The binder covers a surface of peptidyl-dipeptidase Dcp from Bacteroidota that runs across two helices and into a pocket lined with aromatic side chains. It is a 70-residue minibinder, whose second and third helices rest on the helical patch while its C-terminal tail reaches the pocket. All structures and binding effects described here are predicted by computation, not measured.

Target sequence: MGNDSITIRNTFLPSDLELVALLHGKVYGEEHGFPESFETEVRRGLQIFNQNYDPDKDQVWVVEKGSQLVGFILLFHREKNQAQLRYFILDKSCRGTGIGKRLMEEWMSFFREKKYDSAYLYTTSGLDAAVSLYEKHGFVKVSEETTMNFGFPLLEILFRLDKG

Starting binder: PLEALRRLRERYGDEPDFPADLALIFRMAPQLTEEQFARLLDTVEEAYEEIRRRRRSGSSSSSDDERRSF

Predicted structure:
């Protein structure tokens, strides 16, 4: 048996910021044809998260397989007691193993434990597996808009979760 | 590459996270191109400078809030 253990870490080290950005650039570049500007904006968004990190309200989940960073998700506190789900990604090598479901379950557990009133996320077309997970946990689509937020036309689809 | 790591250790070696961060850098370095490794070190430097900036001001700030983005 090879050593294929997968672990989840809740610490966000300075190196993780770059490694998560690189993972986004790789996965979205190879699988969805996104340009390099996507990775650049993900890096910038992670820098903003790092600048505003509050350990009482925020959480990261870093997924490692052996020595490789293979997945990520975070919860970022926002105004009006909202939680934003961001940067959910799994490398191809760890899909179909239940890790996505586990990450979503842990995200939801943290959301409830911290007593957030609502949550939201943006996603795009072509991410059916992630959308299935969001919908299973009560997120509903509320709007969509094509933006230039990442330096190219990208459809951004807003999903929301309300406690009541 | 070794010179850049030495400078990083000189400037940030007393940060609480640095030992774990250095171990992560060494673990990942074989998997990175030269350009990716240089960017990794730049990003790490920027992150530690932000940590120190926050420690000096006692608060966080950002003018580029992406609340409505993917």
């Amino acid at each position: 048996m090879g050593n294929d253990s997968i672990t989840i870490r809740n610490t966000f080290l300075p190196s993780d910021l770059e490694l998560v950005a690189l993972l986004h650039g790789k996965v979205y570049g190879e699988e969805h044809g996104f340009p390099e500007s996507f990775e650049t904006e993900v890096r910038r968004g992670l820098q903003i998260f790092n600048q505003n990190y509050d350990p009482d309200k925020d959480q990261v989940w870093v997924v490692e397989k052996g020595s490789q960073l293979v997945g990520f998700i975070l919860l970022f506190h926002r105004e009006k007691n909202q939680a934003q789900l961001r940067y959910f990604i799994l490398d191809k090598s760890c899909r179909g193993t239940g890790i996505g479901k586990r990450l979503m379950e842990e995200w939801m557990s943290f959301f409830r434990e911290k007593k957030y009133d609502s949550a939201y996320l943006y996603t795009t077309s072509g991410l059916d597996a992630a959308v299935s997970l969001y919908e299973k946990h009560g997120f509903v689509k509320v709007s969509e808009e094509t933006t230039m937020n990442f330096g190219f036309p990208l459809l951004e689809i807003l999903f929301r979760l309300d406690k009541g | 590459p070794l010179e850049a790591l030495r400078r990083l250790r000189e400037r940030y070696g007393d940060e609480p996270d640095f030992p774990a961060d250095l171990a992560l850098i060494f673990r990942m370095a074989p998997q990175l191109t030269e350009e990716q490794f240089a960017r990794l070190l730049d990003t790490v430097e920027e992150a530690y400078e932000e940590i120190r900036r926050r420690r000096r001001s006692g608060s966080s700030s950002s003018s580029d809030d992406e609340r409505r983005s993917f």

Each candidate is made from the working design, the best so far, and its edits are carried forward only if it ranks better.

What happens when the binder takes Gln31 to His, Val44 to Trp and Ala47 to Thr together?

The candidate ranks worse. His31 gains a hydrogen bond to target Gln68, Trp44 keeps valine's packing against target Pro14 and Ser15, and Thr47 adds target Leu17. However, binder Ala20 and Leu24 lose contact with target Leu13. The added bulk may shift the helices, though no single edit can be blamed.

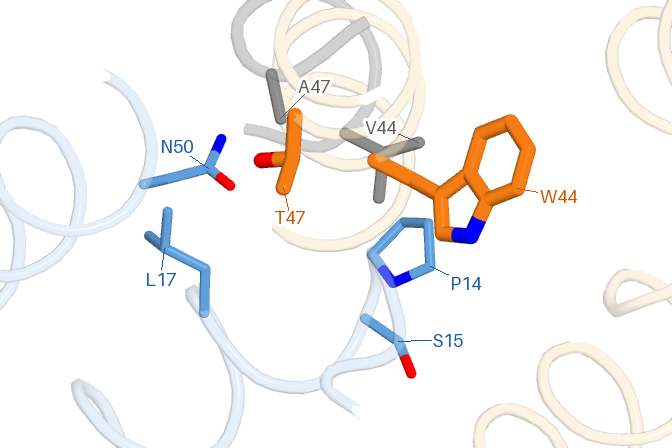
Ala47 to Thr and Val44 to Trp near target Pro14, Ser15 and Leu17, with old side chains gray, new ones orange and target residues blue. Dashes in these pictures mark polar contacts in a single prediction; the text counts only contacts that most of the models share.

How does the combination of Asp21 to Thr, Glu50 to Met and Ser62 to Arg fare?

It is predicted to bind far worse. Binder Asp21 hydrogen-bonds to both the backbone and side chain of target Ser15, whereas threonine only grazes that spot. Met50 adds packing against target Asn50, and Arg62 bonds to target Asn52 and His77. Losing aspartate, well suited to capping the start of a target helix, plausibly outweighs these gains.

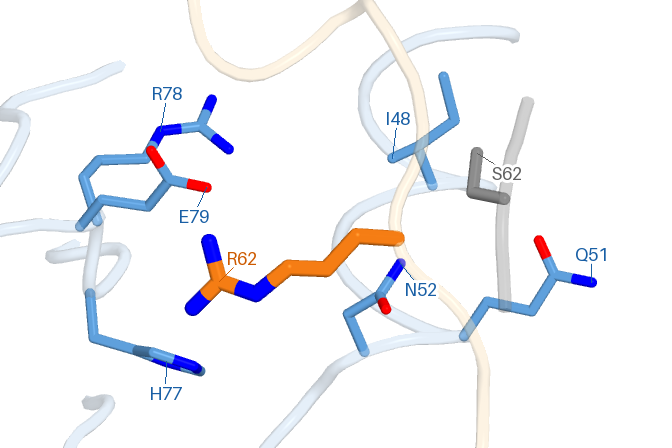
Ser62 to Arg near target Asn52, His77 and Arg78.

What about Gln31 to Asp, Arg68 to Gly and Ser69 to Asp?

The modelled interaction gets weaker. Asp31 bonds to target Gln68, and Asp69 trades a backbone hydrogen bond with target Gln84 for a salt bridge to target Arg86. Gly68, however, gives up arginine's packing against target Tyr122 and may leave the tail too loose there.

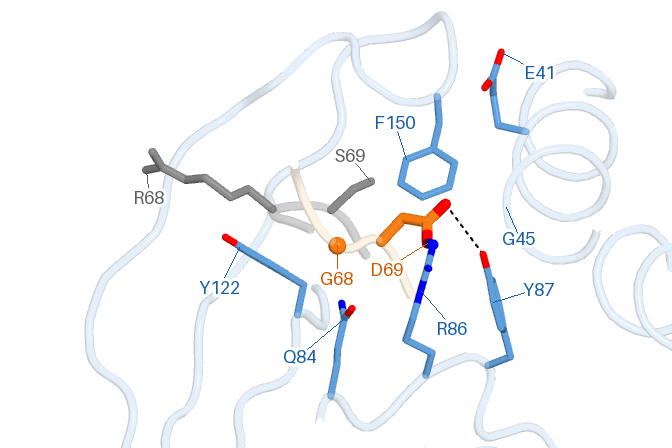
Ser69 to Asp and Arg68 to Gly among target Gln84, Arg86, Tyr87 and Tyr122.

What does Asp65 to Trp do in the tail?

The ranking stays about the same. Aspartate has no lasting partner, while tryptophan lies against target Arg44. Binder Phe70 meanwhile loses contact with target Leu154, so gains and losses may cancel.

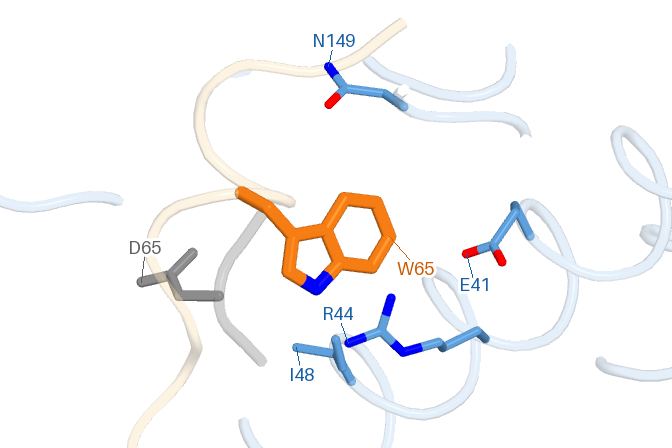
Asp65 to Trp near target Glu41, Arg44 and Ile48, with the old binder laid onto the new pose.

And Gln31 to Gly, in the second helix?

Predicted binding is essentially unchanged. Glutamine only brushes target Ser67 and Gln68, and glycine makes no consistent contact, suggesting that this side chain at the rim contributes little.

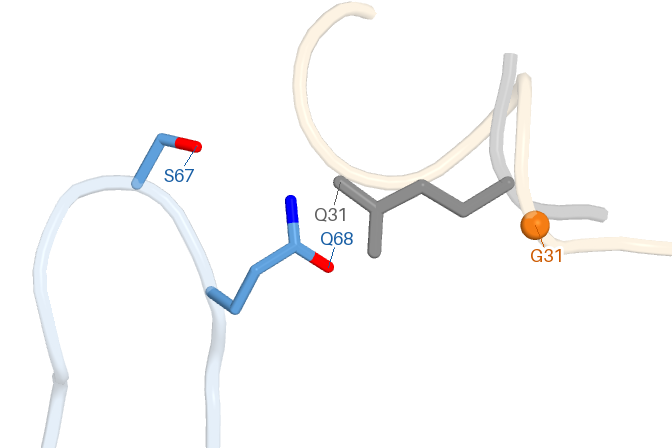
Gln31 to Gly beside target Ser67 and Gln68.

What follows from changing Leu24 to Asn?

The candidate ranks better, and Asn24 enters the working design. Leucine rests against target Leu13, Ser15 and Leu19. Asparagine keeps the Leu19 contact and hydrogen-bonds to Ser15, whose hydroxyl probably suits a small polar neighbor. Nearby, binder Arg27 loses its salt bridge to target Glu64, but escapes the like charge of target Arg9 and bonds to the backbone of target Ser67.

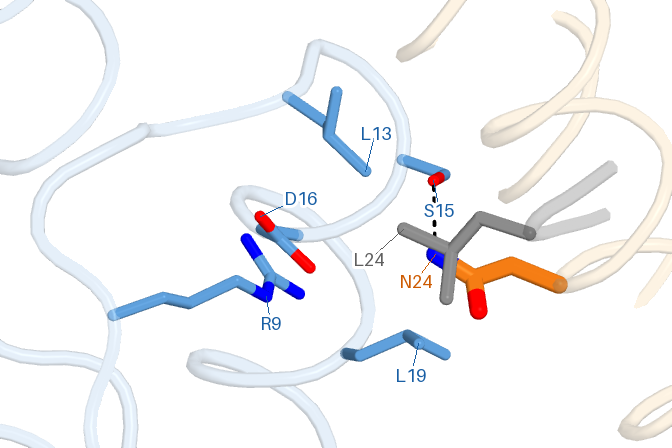
Leu24 to Asn among target Leu13, Ser15, Asp16 and Leu19.

How does Ile51 to Val, in the third helix, compare?

It is predicted to bind worse. Isoleucine just reaches target Pro14, and the shorter valine has no regular contact with the target. So small a difference does not really explain the result.

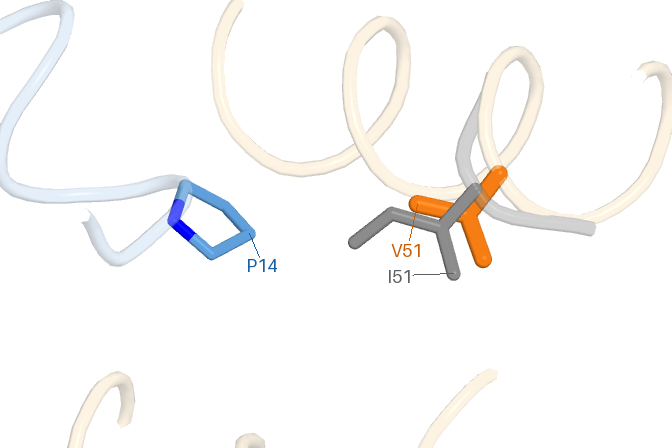
Ile51 to Val near target Pro14.

What is the effect of Ala20 to Trp?

The modelled interaction gets much weaker. Both side chains sit against target Leu13, but distant contacts change: binder Arg54 loses its bond to the backbone of target Tyr53, and binder Glu66 leaves target Ile48. Although other contacts form, fitting the large ring onto the second helix may displace the binder as a whole.

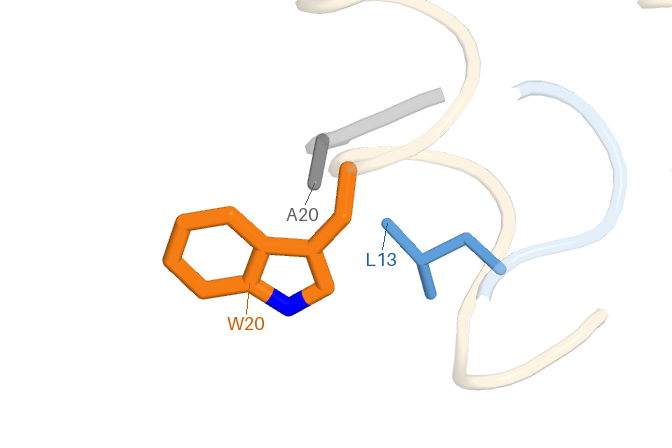
Ala20 to Trp beside target Leu13.

Where do Thr43 to Tyr, Glu66 to Gln and Ser69 to Gln lead?

This candidate ranks far worse. In the third helix, Tyr43 lacks threonine's hydrogen bond to target Glu18 and its packing against target Leu17. In the tail, neutral Gln66 loses salt bridges to target Arg78 and Arg86, while position 69 switches from target Gln84 and Arg86 to Asn149 and Phe150. Any of these changes could contribute.

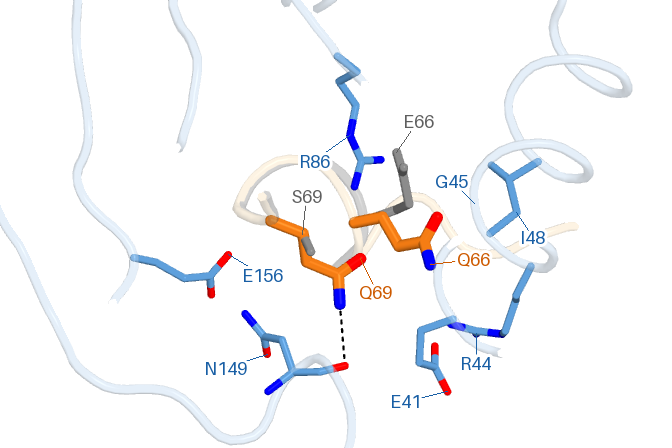
Glu66 to Gln and Ser69 to Gln near target Ile48, Arg86 and Asn149.

What comes of Asp21 to His, Thr33 to Ser and Ser69 to Val?

The candidate is predicted to bind far worse. It cannot be placed reliably on the target, so its contacts are unknown. In the working design, Thr33 has no steady partner, Ser69 bonds through its backbone to target Gln84 and Arg86, and Asp21 bonds to target Ser15. Replacing that aspartate is again a suspect, though the edit is not isolated.

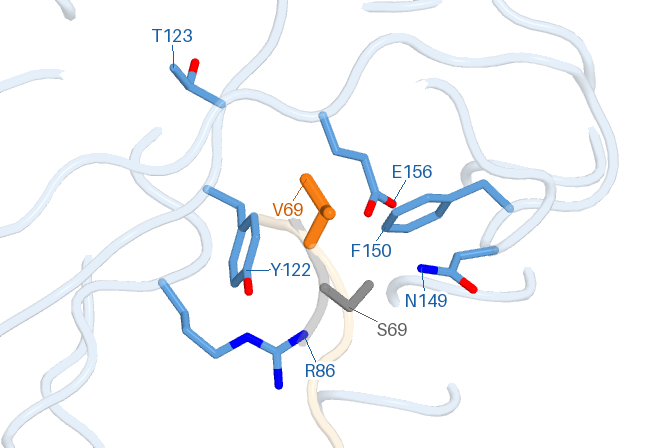
Ser69 to Val near target Arg86, Tyr122 and Phe150.

How about Arg54 to Tyr on its own?

It ranks far worse, and no dependable bound arrangement emerges. From the third helix, Arg54 hydrogen-bonds to the backbones of target Asn50, Gln51 and Tyr53. A rigid ring with one hydroxyl probably cannot replace arginine's flexible reach and multiple donors.

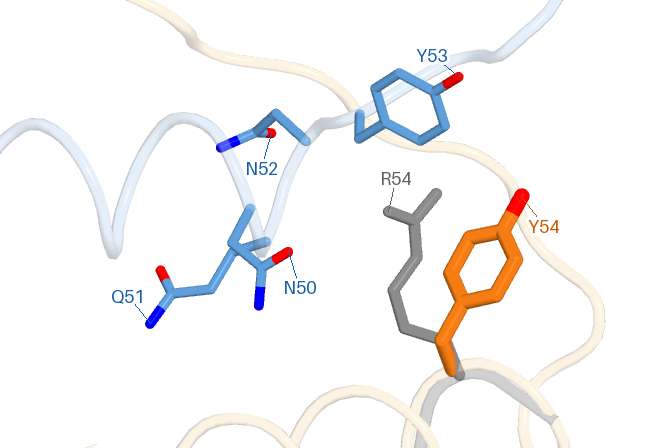
Arg54 to Tyr near target Asn50, Gln51 and Tyr53, with the variant laid onto the earlier design's pose.

What happens with Glu66 to Gly?

The modelled interaction gets stronger, so Gly66 joins Asn24 in the working design. Glutamate's packing against target Ile48 and its salt bridges to target Arg78 and Arg86 disappear, and glycine bonds through its backbone to target Gln84. Glycine's freedom to bend may let the tail settle more comfortably, which could be worth more than the charge pairs.

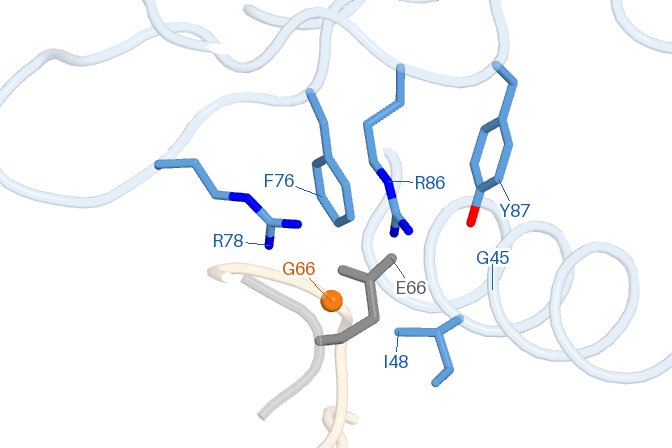
Glu66 to Gly among target Ile48, Arg78 and Arg86.

How do Met28 to Asn, Glu50 to Ala and Phe70 to Tyr perform together?

The candidate is predicted to bind better, and all three edits are carried forward. Tyr70 keeps an aromatic ring among target Tyr28, Phe38 and Tyr122, with a side-chain hydrogen bond to target Glu156 and a backbone pairing with target Phe88. Asn28 still touches target Leu19, while Ala50 largely lets go of target Gln51. Binder Asn24 also gains a bond to target Asp16. Tyrosine looks well matched to an aromatic pocket with an acidic partner, but the credit belongs to the group.

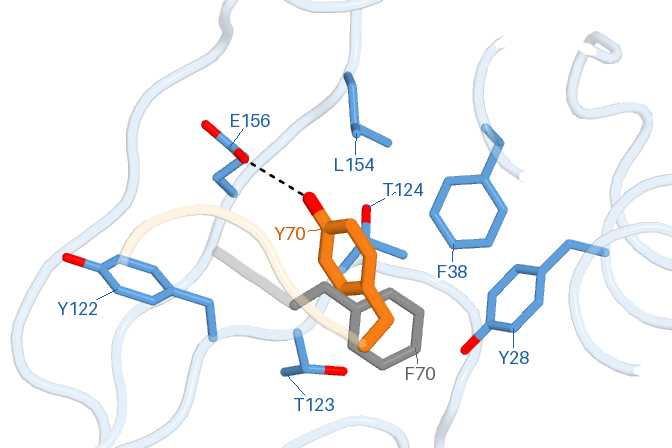
Phe70 to Tyr among target Tyr28, Phe38, Tyr122 and Glu156, with the old binder laid onto the new pose.

What does Arg54 to Leu do?

Predicted binding is far worse, with no trustworthy placement of the binder. In the working design, Arg54 bonds to the backbone and side chain of target Asn50 and leans on target Tyr53. Leucine's side chain cannot donate hydrogen bonds. Together with the tyrosine result, this suggests that hydrophobic bulk is no substitute for a long donor here.

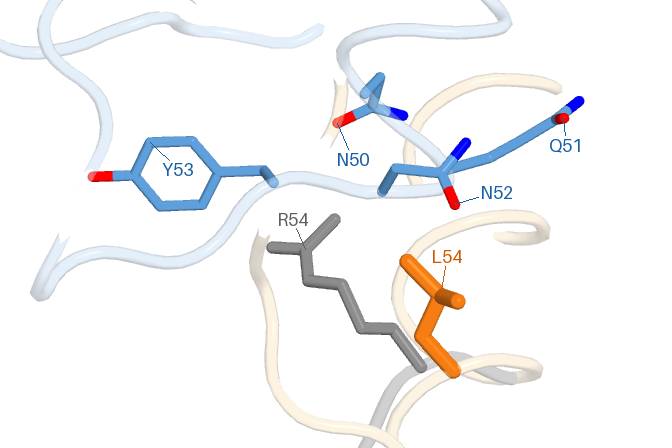
Arg54 to Leu near target Asn50 and Tyr53, with the variant laid onto the earlier design's pose.

And Leu40 to Ala, further back along that helix?

The candidate ranks far worse. Leucine spans target Ser15 and Glu18, while alanine reaches only Glu18. The smaller side chain probably leaves a gap between the helices, since even polar target residues offer carbon atoms to pack against.

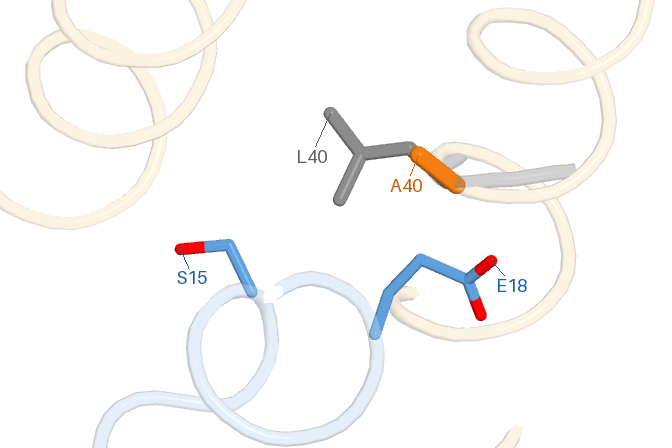
Leu40 to Ala beside target Ser15 and Glu18.

Where does Gln31 to Arg rank?

It comes out about level with the working design. Arginine turns a glancing contact with target Gln68 into packing, but binder Arg27 loses its salt bridge to target Glu64, which the working design has regained, and binder Tyr70 loses its pairing with target Phe88. As with glycine, position 31 appears tolerant.

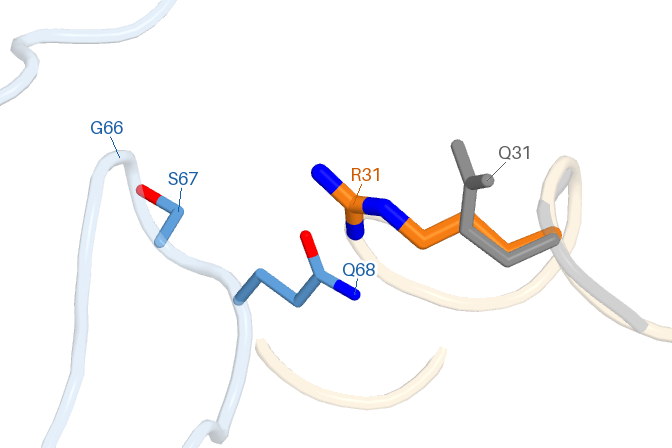
Gln31 to Arg near target Gly66, Ser67 and Gln68.

What results from Arg68 to Asp?

The modelled interaction becomes much weaker. In the working design, Arg68 lies against target Phe150, forms a salt bridge with target Glu156 and bonds through its backbone to target Arg86. Aspartate hardly reaches the target, and binder Tyr70 also loses its bond to Glu156. A short, negative side chain seems poorly suited to this acidic neighbor.

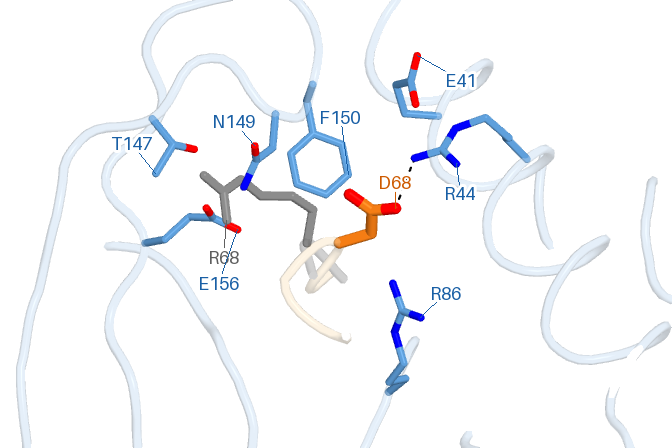
Arg68 to Asp near target Arg86, Phe150 and Glu156.

How does the tail respond to Ser60 to Gly, Ser62 to Glu and Arg68 to Ala?

This candidate is predicted to bind worse. None of the new residues holds a contact with the target, and binder Tyr70 loses its pairing with target Phe88. Both serines only skim the surface, so losing Arg68 is the likeliest cause, though the edits cannot be separated.

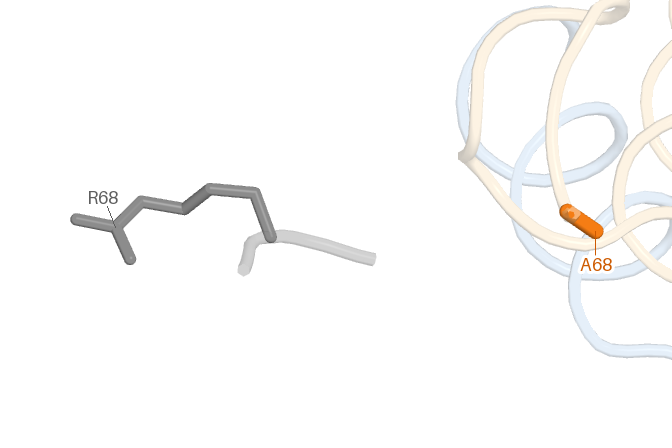
Arg68 to Ala, with the old binder laid onto the new pose and no target residue close enough to draw.

What about Ser60 to Tyr?

The ranking is about the same, so serine stays. Serine lightly touches target Gln51 and Asn52, whereas tyrosine spreads over target Tyr53, Asp54 and Pro55. As at binder position 65, extra aromatic contact at the periphery seems to add little.

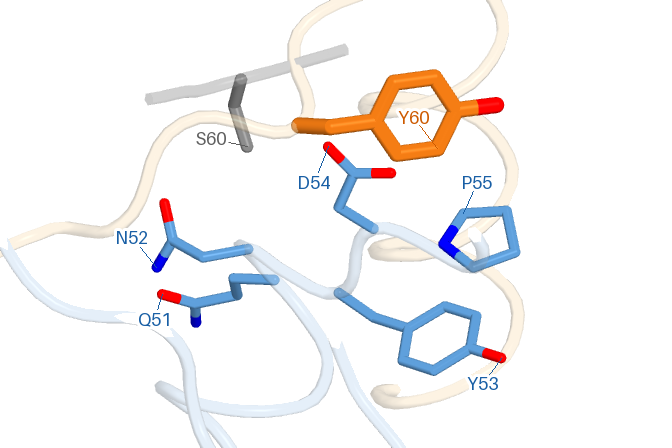
Ser60 to Tyr beside target Tyr53, Asp54 and Pro55.

Which design is best overall?

It carries Leu24 to Asn, Met28 to Asn, Glu50 to Ala, Glu66 to Gly and Phe70 to Tyr. It ranks far better than the starting binder, and its interface is predicted with confidence.

Final binder: PLEALRRLRERYGDEPDFPADLANIFRNAPQLTEEQFARLLDTVEEAYEAIRRRRRSGSSSSSDDGRRSY

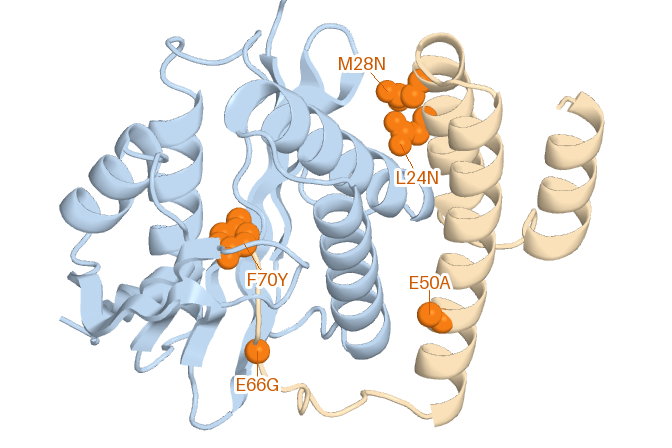
The whole final complex, with the target pale blue, the binder pale orange and side chains that differ from the start as orange spheres.

What does this target want from a binder?

On the helical patch, the predictions favor compact hydrogen-bonding partners for target Ser15: binder Asn24 and probably Asp21, which is only ever replaced alongside other edits. Around them, they favor a small Ala20, the fuller hydrophobic side chains of Leu40 and Ile51, and a long donor, Arg54, reaching target Asn50.

In the binder's tail, they favor flexible Gly66, positive Arg68 beside target Glu156, and an aromatic residue in the pocket at position 70, where tyrosine is supported as part of a combined change.

The predictions argue against a bulky ring at binder position 20, shortening Leu40 or Ile51, swapping Arg54 for tyrosine or leucine, and placing a negative charge at 68. Larger side chains at 31, 60 and 65 add contacts without improving predicted binding.